# Nanobody binder to a Mesorhizobium soli aminotransferase-domain protein

The target is the aminotransferase class I/classII large domain-containing protein from Mesorhizobium soli, possibly one domain of it: MLGQRVATLALQQEKRAYIVARNRALLARNVERLSAWIEAHTPMFHWIAPQAGAMAFLRYNLPIPSEELSRRLRETQSVFVVAGSWFGLDGHLRLGIGGDPDHFAEALRRIELFLAQEFSERA

The starting nanobody (VHH), numbered, like the target, sequentially along the chain shown: EVQLQASGGGLVQAGGSLRLSCAASRSFDDFKSVGWYRQAPGKQRELVASINNRGLRYYPDSVKGRFAISRDNAENTVYLQMNSLKPEDTAVYYCNTRLEDYRNFWGQGTQVTVSS

Co-folded model of the target and the binder:
Amino acid sequence: MLGQRVATLALQQEKRAYIVARNRALLARNVERLSAWIEAHTPMFHWIAPQAGAMAFLRYNLPIPSEELSRRLRETQSVFVVAGSWFGLDGHLRLGIGGDPDHFAEALRRIELFLAQEFSERA
Amino acid sequence: EVQLQASGGGLVQAGGSLRLSCAASRSFDDFKSVGWYRQAPGKQRELVASINNRGLRYYPDSVKGRFAISRDNAENTVYLQMNSLKPEDTAVYYCNTRLEDYRNFWGQGTQVTVSS
């Protein structure tokens, strides 16, 4: 009985360590991709240094309030971001970056498509 | 402080055109963006056109292709050209600026009425 309980706890600890390491690796890949994406879109987006956890805060220079930007991204591209007005800073967005890297890369591609479709230097 | 004066509203028949103007009390170099909003009675205020300090423009689908925003930096004035007007475009139109620190300033509204 005791030996089985110790083995069960060790297996649970090993599973937890694997999940933590995997999540850190996924986050690191998403951070790298987002950094490159922001640099390619300077000066439209600026990364406010990430705080703890799996969130990125961006400041943007698009001619649209953050609530409408969030709504349009959701409606036209099925991309979900938190409008900065929700945390008192219009002109900003919050992105979740802790998920699957292929899904995050697709989200960034959809944001890029949205920008090309919805904003124009022409009248 | 930023003062904005909107003008150019009026009554027009459906299919017609109007041009709104918004004059600012200081240089557009101080603004991140300038935009036009509208509000019909009983409805929420909605953005209909905006332009940022790099010349990037945005229009919602309801007016895209019919409305055009432009700016004249020498006159500190932003224009909204409204073509192919519909009765649904009837509203009070407001201009708005956003500063680098994200504060917003609003002008007085100008009434646009489109008769069928």
């Amino acid at each position: 009985m005791l030996g089985q309980r110790v083995a069960t706890l060790a297996l649970q600890q090993e599973k937890r360590a694997y999940i933590v390491a995997r999540n850190r690796a996924l986050l690191a890949r998403n951070v790298e991709r987002l950094s490159a994406w922001i640099e390619a879109h300077t000066p439209m987006f600026h990364w406010i240094a990430p705080q703890a956890g799996a969130m990125a805060f961006l400041r943007y220079n698009l001619p649209i309030p953050s609530e409408e930007l969030s709504r349009r991204l959701r409606e036209t591209q099925s991309v979900f971001v938190v409008a900065g007005s929700w945390f008192g800073l219009d002109g900003h967005l919050r992105l979740g970056i802790g998920g699957d890297p292929d899904h995050f890369a697709e989200a960034l591609r959809r944001i890029e498509l949205f920008l090309a479709q919805e904003f124009s230097e022409r009248a | 402080e930023v003062q904005l004066q909107a003008s150019g509203g009026g009554l027009v028949q459906a299919g017609g055109s109007l041009r709104l103007s918004c004059a600012a009390s200081r240089s557009f170099d101080d603004f991140k963006s300038v935009g036009w909003y509208r509000q019909a009675p009983g409805k929420q205020r909605e953005l209909v056109a905006s332009i940022n300090n790099r010349g990037l423009r945005y229009y919602p689908d309801s007016v895209k292709g019919r409305f055009a925003i432009s700016r004249d930096n020498a006159e500190n004035t932003v224009y909204l050209q409204m073509n192919s007007l519909k009765p649904e475009d009837t509203a009070v139109y407001y201009c708005n600026t956003r500063l680098e620190d994200y504060r917003n300033f609003w002008g007085q509204g100008t009434q646009v009425t489109v008769s069928s």

All structures here are computer models, and the effects on binding are predictions made from those modelled interfaces, not measurements.

1. The first candidate changes the starting design, which is the current lead, by one substitution, Y58L. The predicted binding call against the target is a loss, and a large one. Y58 sits in CDR2, where it packs on the target's I64, E68 and F119 and hydrogen-bonds to E68. With L58 the model gives no dependable placement, so there are no new contacts to read. Leucine is greasy but has neither an aromatic ring nor a hydroxyl, which probably matters at a spot that mixes nonpolar and acidic neighbors. The lead stays as it is.

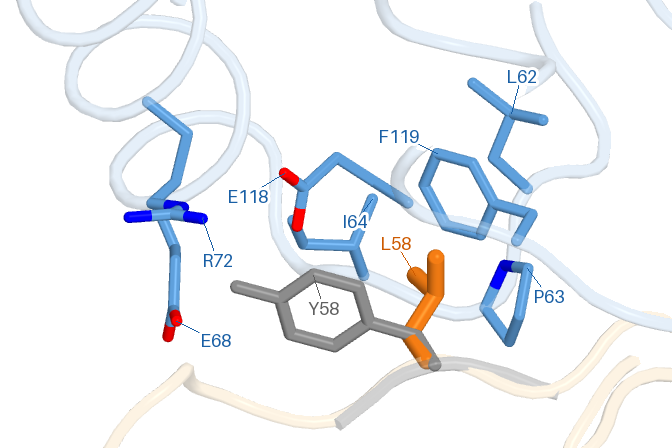
Close-up of Y58L laid onto the lead's pose, with the old side chain in gray, the new one in orange and target residues, including I64, E68 and F119, in blue. Only one of the repeated predictions is pictured each time, with dashes for its possible hydrogen bonds; the text counts only contacts that most of the models share.

2. Four CDR2 changes are made to the binder: N52D + N53S + G55I + R57S. The predicted outcome for binding is a steep decline. In the lead, N52 hydrogen-bonds to the backbone of the target's N61 and packs on P63, N53 hydrogen-bonds to N61, and G55 only grazes S120 and E121. R57 packs on R122 and A123 and hydrogen-bonds to the backbone of E121, while its own backbone pairs with that of S120. The candidate's pose is too uncertain to show what replaces all this. Serine at 57 is short and offers little surface, a plausible part of the problem, but the four changes cannot be separated. None is kept.

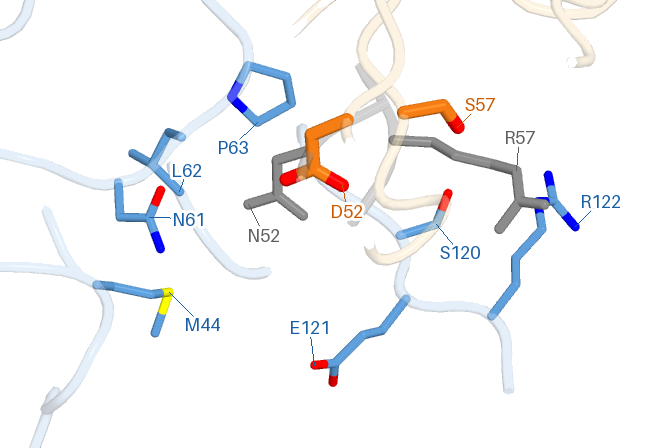
Close-up of R57S and N52D, with target residues including N61, P63, S120 and E121.

3. Bearing the R57K + Y102H substitutions, the binder is predicted to bind the target much less strongly. R57 has the CDR2 contacts described above; Y102, in CDR3, packs on the target's R59, G91 and H92. Neither new side chain can be placed with confidence. Lysine keeps the positive charge of arginine but not its broad, flat end group, so charge alone may not be enough at 57. Y102H changes at the same time, so the blame stays shared, and the lead is unchanged.

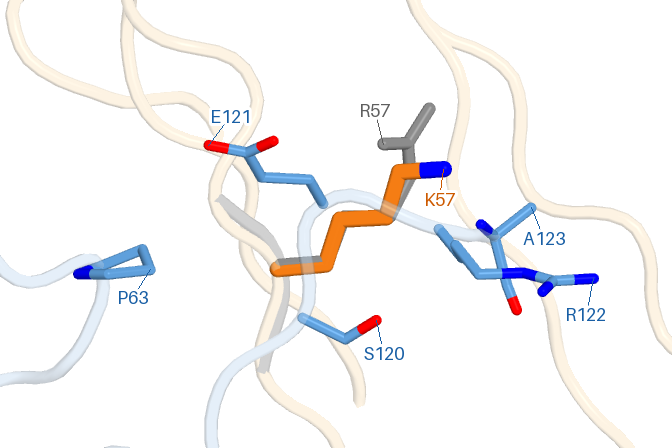
Close-up of R57K laid onto the lead's pose, with target residues including S120, E121, R122 and A123.

4. The binding call for K32D + L56E + Y58F + Y102L against the target is, by prediction, a heavy loss. K32, in CDR1, packs on N61 with its charge uncomfortably close to the target's R59, so an acid there looks attractive on paper. L56, in CDR2, lies on M44, P63, F119 and S120. Y58F keeps the ring but drops the hydroxyl that can hydrogen-bond, and Y102L removes an aromatic side chain from CDR3. The model finds no trustworthy pose. A likely contributor is L56E, which puts a charge into a mostly nonpolar patch, though no single change can be singled out. The lead carries on as before.

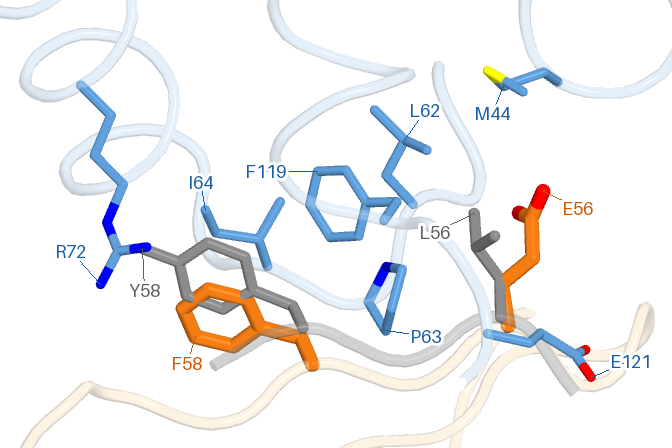
Close-up of Y58F and L56E, with target residues including M44, P63, I64 and F119.

5. A double change is made to the binder: F28L + R57Y. The predicted outcome for binding is an improvement. Position 28, in CDR1, has no steady target contact before or after. At 57, tyrosine keeps the backbone pairing with S120 and packs on S120, E121, R122 and A123; the arginine side chain's hydrogen bond to the backbone of E121 goes. Elsewhere, framework K64 loses its salt bridge with E118, along with its like-charge closeness to R72. The tyrosine ring's wider packing may outweigh these losses, but F28L is not tested apart from it. Both substitutions enter the current lead.

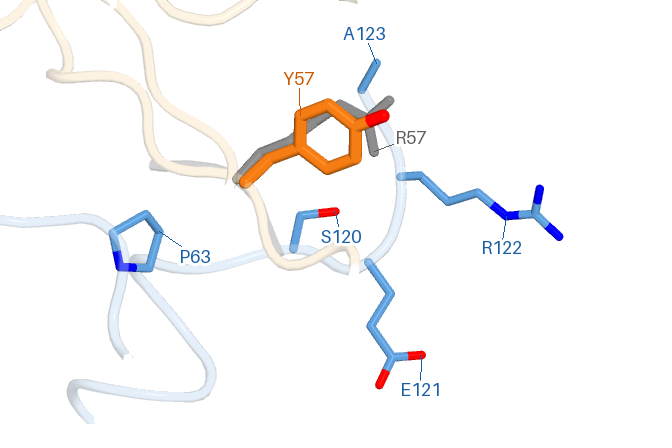
Close-up of R57Y, with target residues including S120, E121, R122 and A123.

6. Bearing the Y58R + R98L substitutions, the binder is expected to bind the target far less strongly. In the new lead, Y58 packs on I64, E118 and F119 and still hydrogen-bonds to E68. R98, in CDR3, only brushes I64, D90 and G91. Arginine at 58 could in principle pair with the nearby acids, yet no reliable pose emerges. It lacks the aromatic ring that lies against I64 and F119, which may be what costs it, although R98L is also present. Neither change is carried forward.

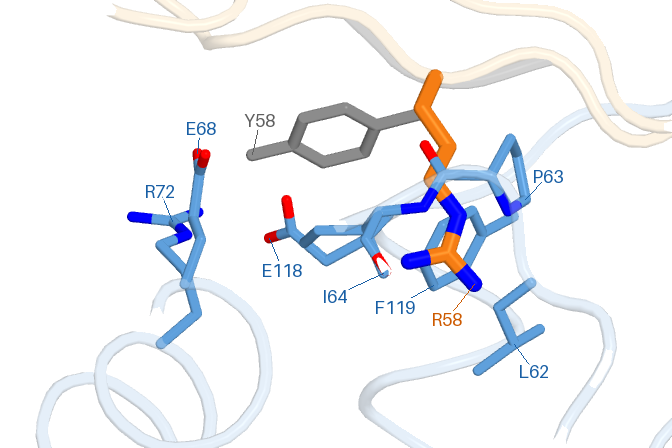
Close-up of Y58R laid onto the lead's pose, with target residues including I64, E68, E118 and F119.

7. The binding call for R54Y + L56W + Y59R + R98K against the target is a large predicted loss, even though several new contacts look good. Y54 packs on P43, M44 and N61, where R54 reached only P43. W56 packs on M44, L62, F119 and E121 and hydrogen-bonds to E121, and K98 forms a salt bridge with D90. K32 gains a hydrogen bond to N61, and G55 a backbone one with R122. Against that, R59 loses the packing on A123 that Y59 had, N53 loses its hydrogen bond to N61, and Y57 comes off E121 and A123. The bulk of tryptophan may be disturbing its neighbors, but the set is not untangled. The lead stands.

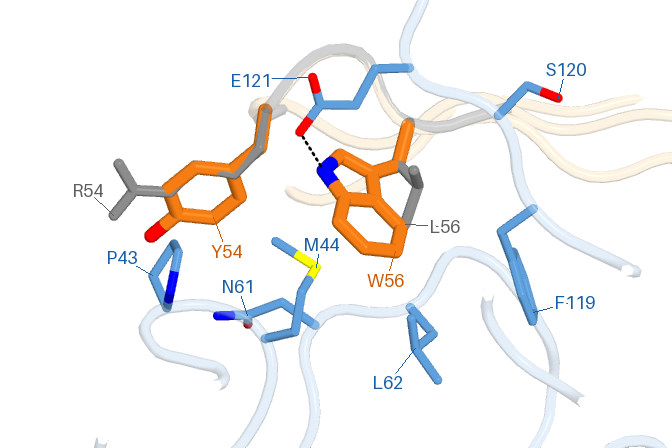
Close-up of L56W and R54Y, with target residues including P43, M44, N61, F119 and E121.

8. Four changes are made to CDR2: N52L + G55K + L56K + Y57T. The predicted outcome for binding is no real change. The binder now sits differently on the target, so contacts cannot be compared one for one. L52 packs on P63 and F119 without the asparagine's hydrogen bond, K55 only skims A123, and T57 has no steady contact. K56 forms a salt bridge with E118 and hydrogen-bonds to its backbone. That pairing of opposite charges may offset some of what is lost. With no predicted gain, the lead is kept.

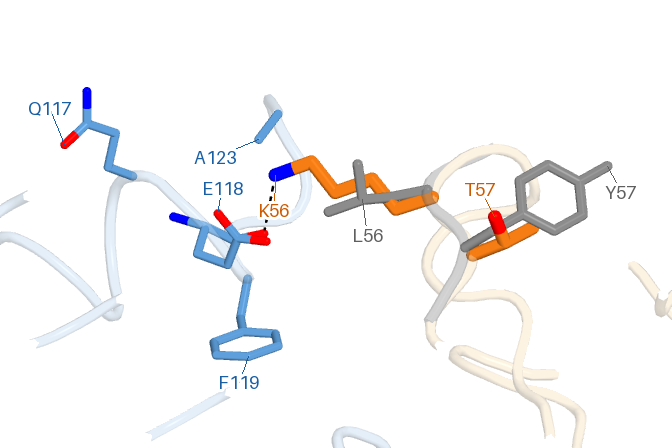
Close-up of L56K and Y57T, with the old binder laid onto the new pose and target residues Q117, E118, F119 and A123.

9. Bearing the S50G + N52S + Y57F + Y59F substitutions, the binder is predicted to bind the target much more weakly. S50, in CDR2, packs on P63 and hydrogen-bonds to its backbone; G50 barely meets it. S52 still packs on P63 but no longer hydrogen-bonds to the backbone of N61. F57 keeps the backbone pairing with S120 and most of its packing, and F59 stays on A123. S33 now packs on P63, while L56 leaves S120. The loss of two side-chain hydrogen bonds, at 50 and 52, is the likeliest reading, without proof of which counts more. The lead is unaltered.

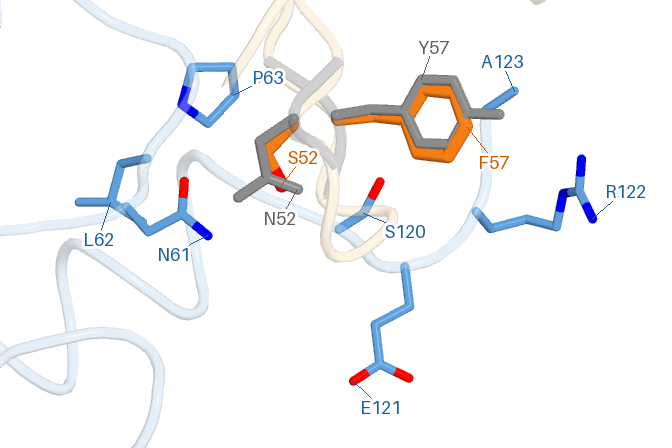
Close-up of Y57F and N52S, with target residues including N61, P63, S120 and E121.

10. The binding call for S50R + Y57L against the target is a marked loss, as modelled. S50 is a small side chain held against P63, and Y57 spreads over S120, E121, R122 and A123. No confident arrangement is found for either replacement. Arginine is far larger than serine and may not fit so close to P63, but Y57L also strips out an aromatic ring, so the cause remains open. The lead does not move.

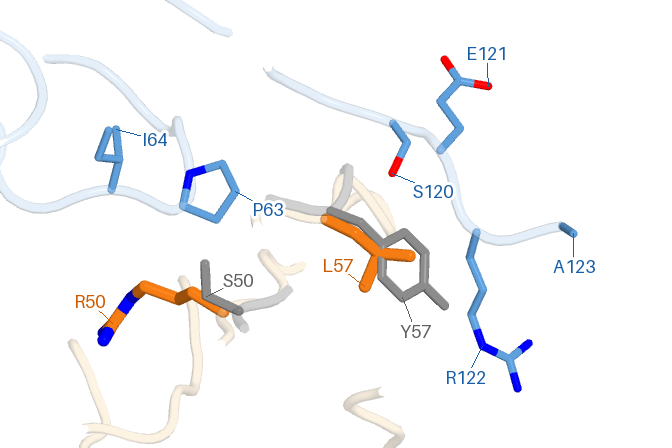
Close-up of Y57L and S50R, with target residues including P63, S120, E121 and R122.

11. A four-part change is made to CDR2: R54Y + Y57F + Y58R + Y59N. The predicted outcome for binding is a severe decline. The lead has R54 on P43, Y57 along the S120 to A123 stretch, Y58 among I64, E118 and F119 with its hydrogen bond to E68, and Y59 on A123. The model cannot settle how the altered loop would sit. Three tyrosines are altered together, and two of them lose their rings, so a loss of aromatic packing is a fair guess, but not one pinned to a position. The lead remains.

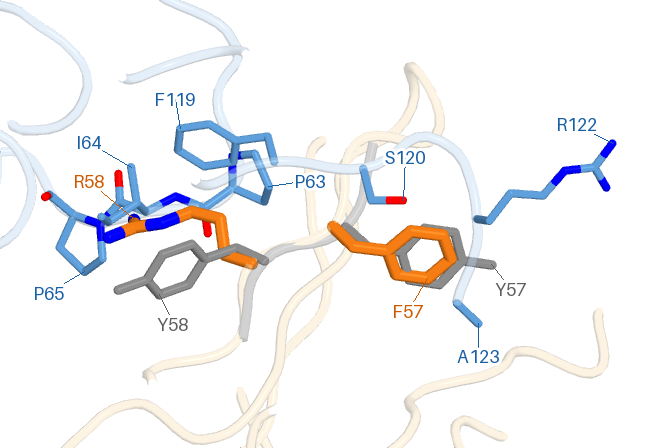
Close-up of Y57F and Y58R laid onto the lead's pose, with target residues including I64, F119, S120 and R122.

12. Bearing the single substitution S33V, the binder is predicted to bind the target far less strongly. S33, in CDR1, has no steady target contact, whereas V33 packs on P63. L47 also gains packing on P65, L56 on E121 and Y58 on P63. In exchange, K32 comes away from N61 and R59, and L56 leaves F119. Valine is bulkier and less polar than serine, and its new hold on P63 may come at its neighbors' expense. Extra contacts evidently need not mean a better prediction. The lead keeps S33.

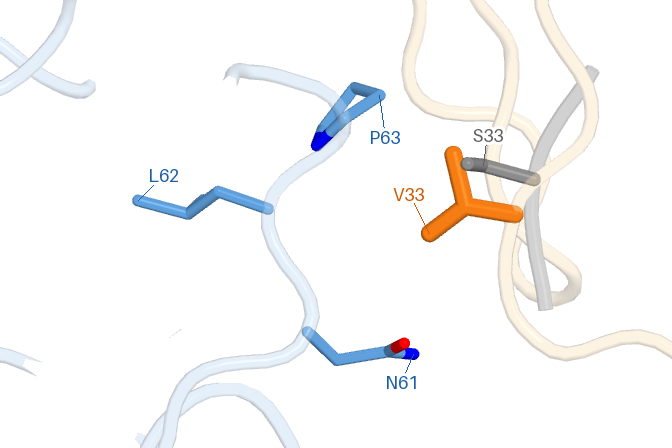
Close-up of S33V, with target residues N61, L62 and P63.

13. The binding call for I51F + N53P + Y57D + Y58H against the target is a large loss, again by prediction. I51 only touches P63 lightly, N53 hydrogen-bonds to N61, and Y57 and Y58 supply the aromatic contacts already described. The candidate has no dependable pose. Proline's side chain cannot replace the asparagine's hydrogen bond to N61, which is one probable cost among four changes. All are dropped.

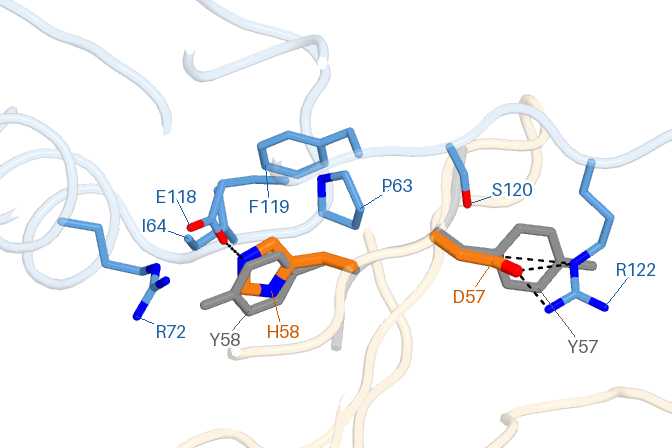
Close-up of Y57D and Y58H, with target residues including I64, E118, F119, S120 and R122.

14. A paired change is made to the binder: S50T + Y102D. The predicted outcome for binding is a sharp decline. S50 holds P63 through packing and a hydrogen bond to its backbone; Y102 lies on R59, D90, G91 and H92. The new pose is not reliable enough to interpret. An aspartate at 102 would bring negative charge near the target's D90, a possible source of repulsion, but S50T may matter just as much. The lead is retained.

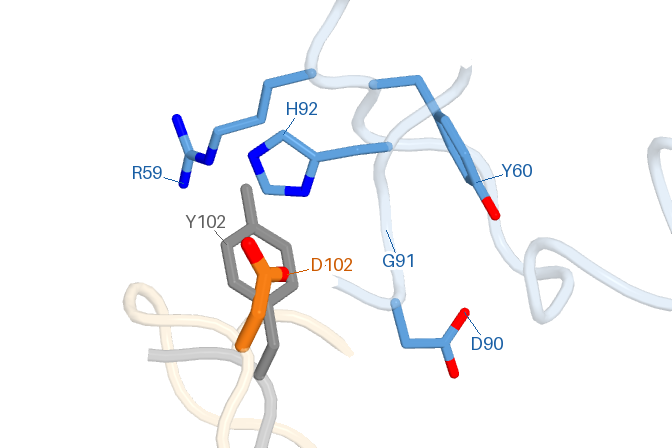
Close-up of Y102D, with target residues including R59, D90, G91 and H92.

15. Bearing the I51S substitution alone, the binder is predicted to bind the target more strongly. Position 51, in CDR2, grazes P63 both before and after. Elsewhere, K32 is no longer so near the like-charged R59, and L56 loses its packing on S120. These small shifts do not really explain the gain; serine is simply smaller and more polar than isoleucine. I51S joins F28L and R57Y in the current lead.

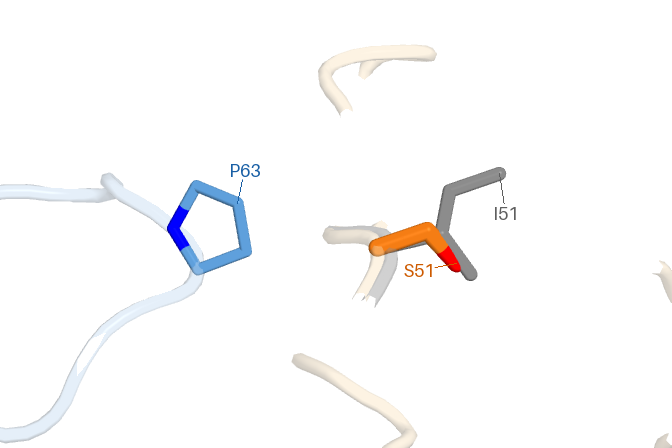
Close-up of I51S, with target residue P63.

16. The binding call for R54E + R98E + Y102G + N104K against the target is a predicted gain. E54 packs on P43 and M44, where R54 reached only P43. In CDR3, E98 loses a light touch on D90, and G102 gives up the packing on R59, G91 and H92. K104, where the asparagine had no steady contact, forms a salt bridge with D90, and Y58 packs on E68 again. The new pairing of opposite charges plausibly helps, though the four changes are not separated. All four are adopted.

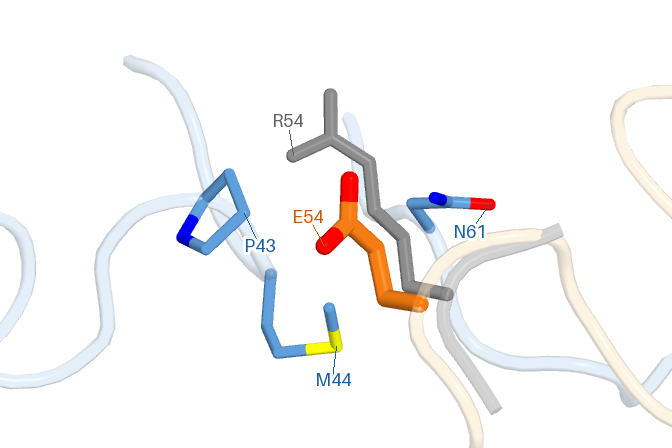
Close-up of R54E, with target residues P43, M44 and N61.

The overall best design is therefore the start plus F28L + I51S + R54E + R57Y + R98E + Y102G + N104K, predicted to bind far more strongly than the start: EVQLQASGGGLVQAGGSLRLSCAASRSLDDFKSVGWYRQAPGKQRELVASSNNEGLYYYPDSVKGRFAISRDNAENTVYLQMNSLKPEDTAVYYCNTELEDGRKFWGQGTQVTVSS

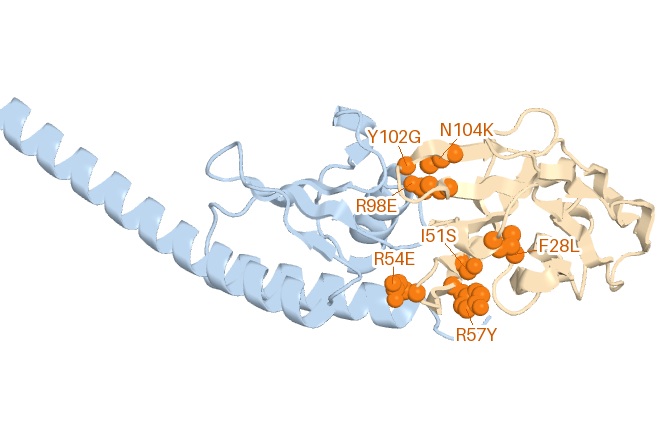
The whole final complex, with the target in pale blue, the binder in pale orange and the side chains that differ from the start as orange spheres.

**What this target wants from a binder**

The predictions favor a CDR2-centered interface. Position 58 favors tyrosine, whose ring meets I64 and F119 while it hydrogen-bonds to E68; leucine alone is predicted to be costly, and the arginine, histidine and phenylalanine versions fail only in company. Position 57 also favors tyrosine, along the S120 to A123 stretch, though its gain came with F28L.

Near N61 and P63, the predictions favor small or polar side chains that hydrogen-bond: S50, N52 and N53. Every replacement at 50 or 53 falls in a losing set, and none at 52 brings a gain. S33 is best left alone, since valine by itself is predicted to hurt, while serine at 51 helps by itself. Leucine at 56 suits the nonpolar patch around M44 and P63; lysine there holds level only in a different pose.

At D90, the predictions lean toward a positive charge from K104. A salt bridge there is no guarantee, as R98K made one in a losing set. Glutamate at 54 and glycine at 102 are tolerated in the best design, but their separate effects are unknown. What to avoid is bulk beside P63, and judging a change by its new contacts without checking what its neighbors lose.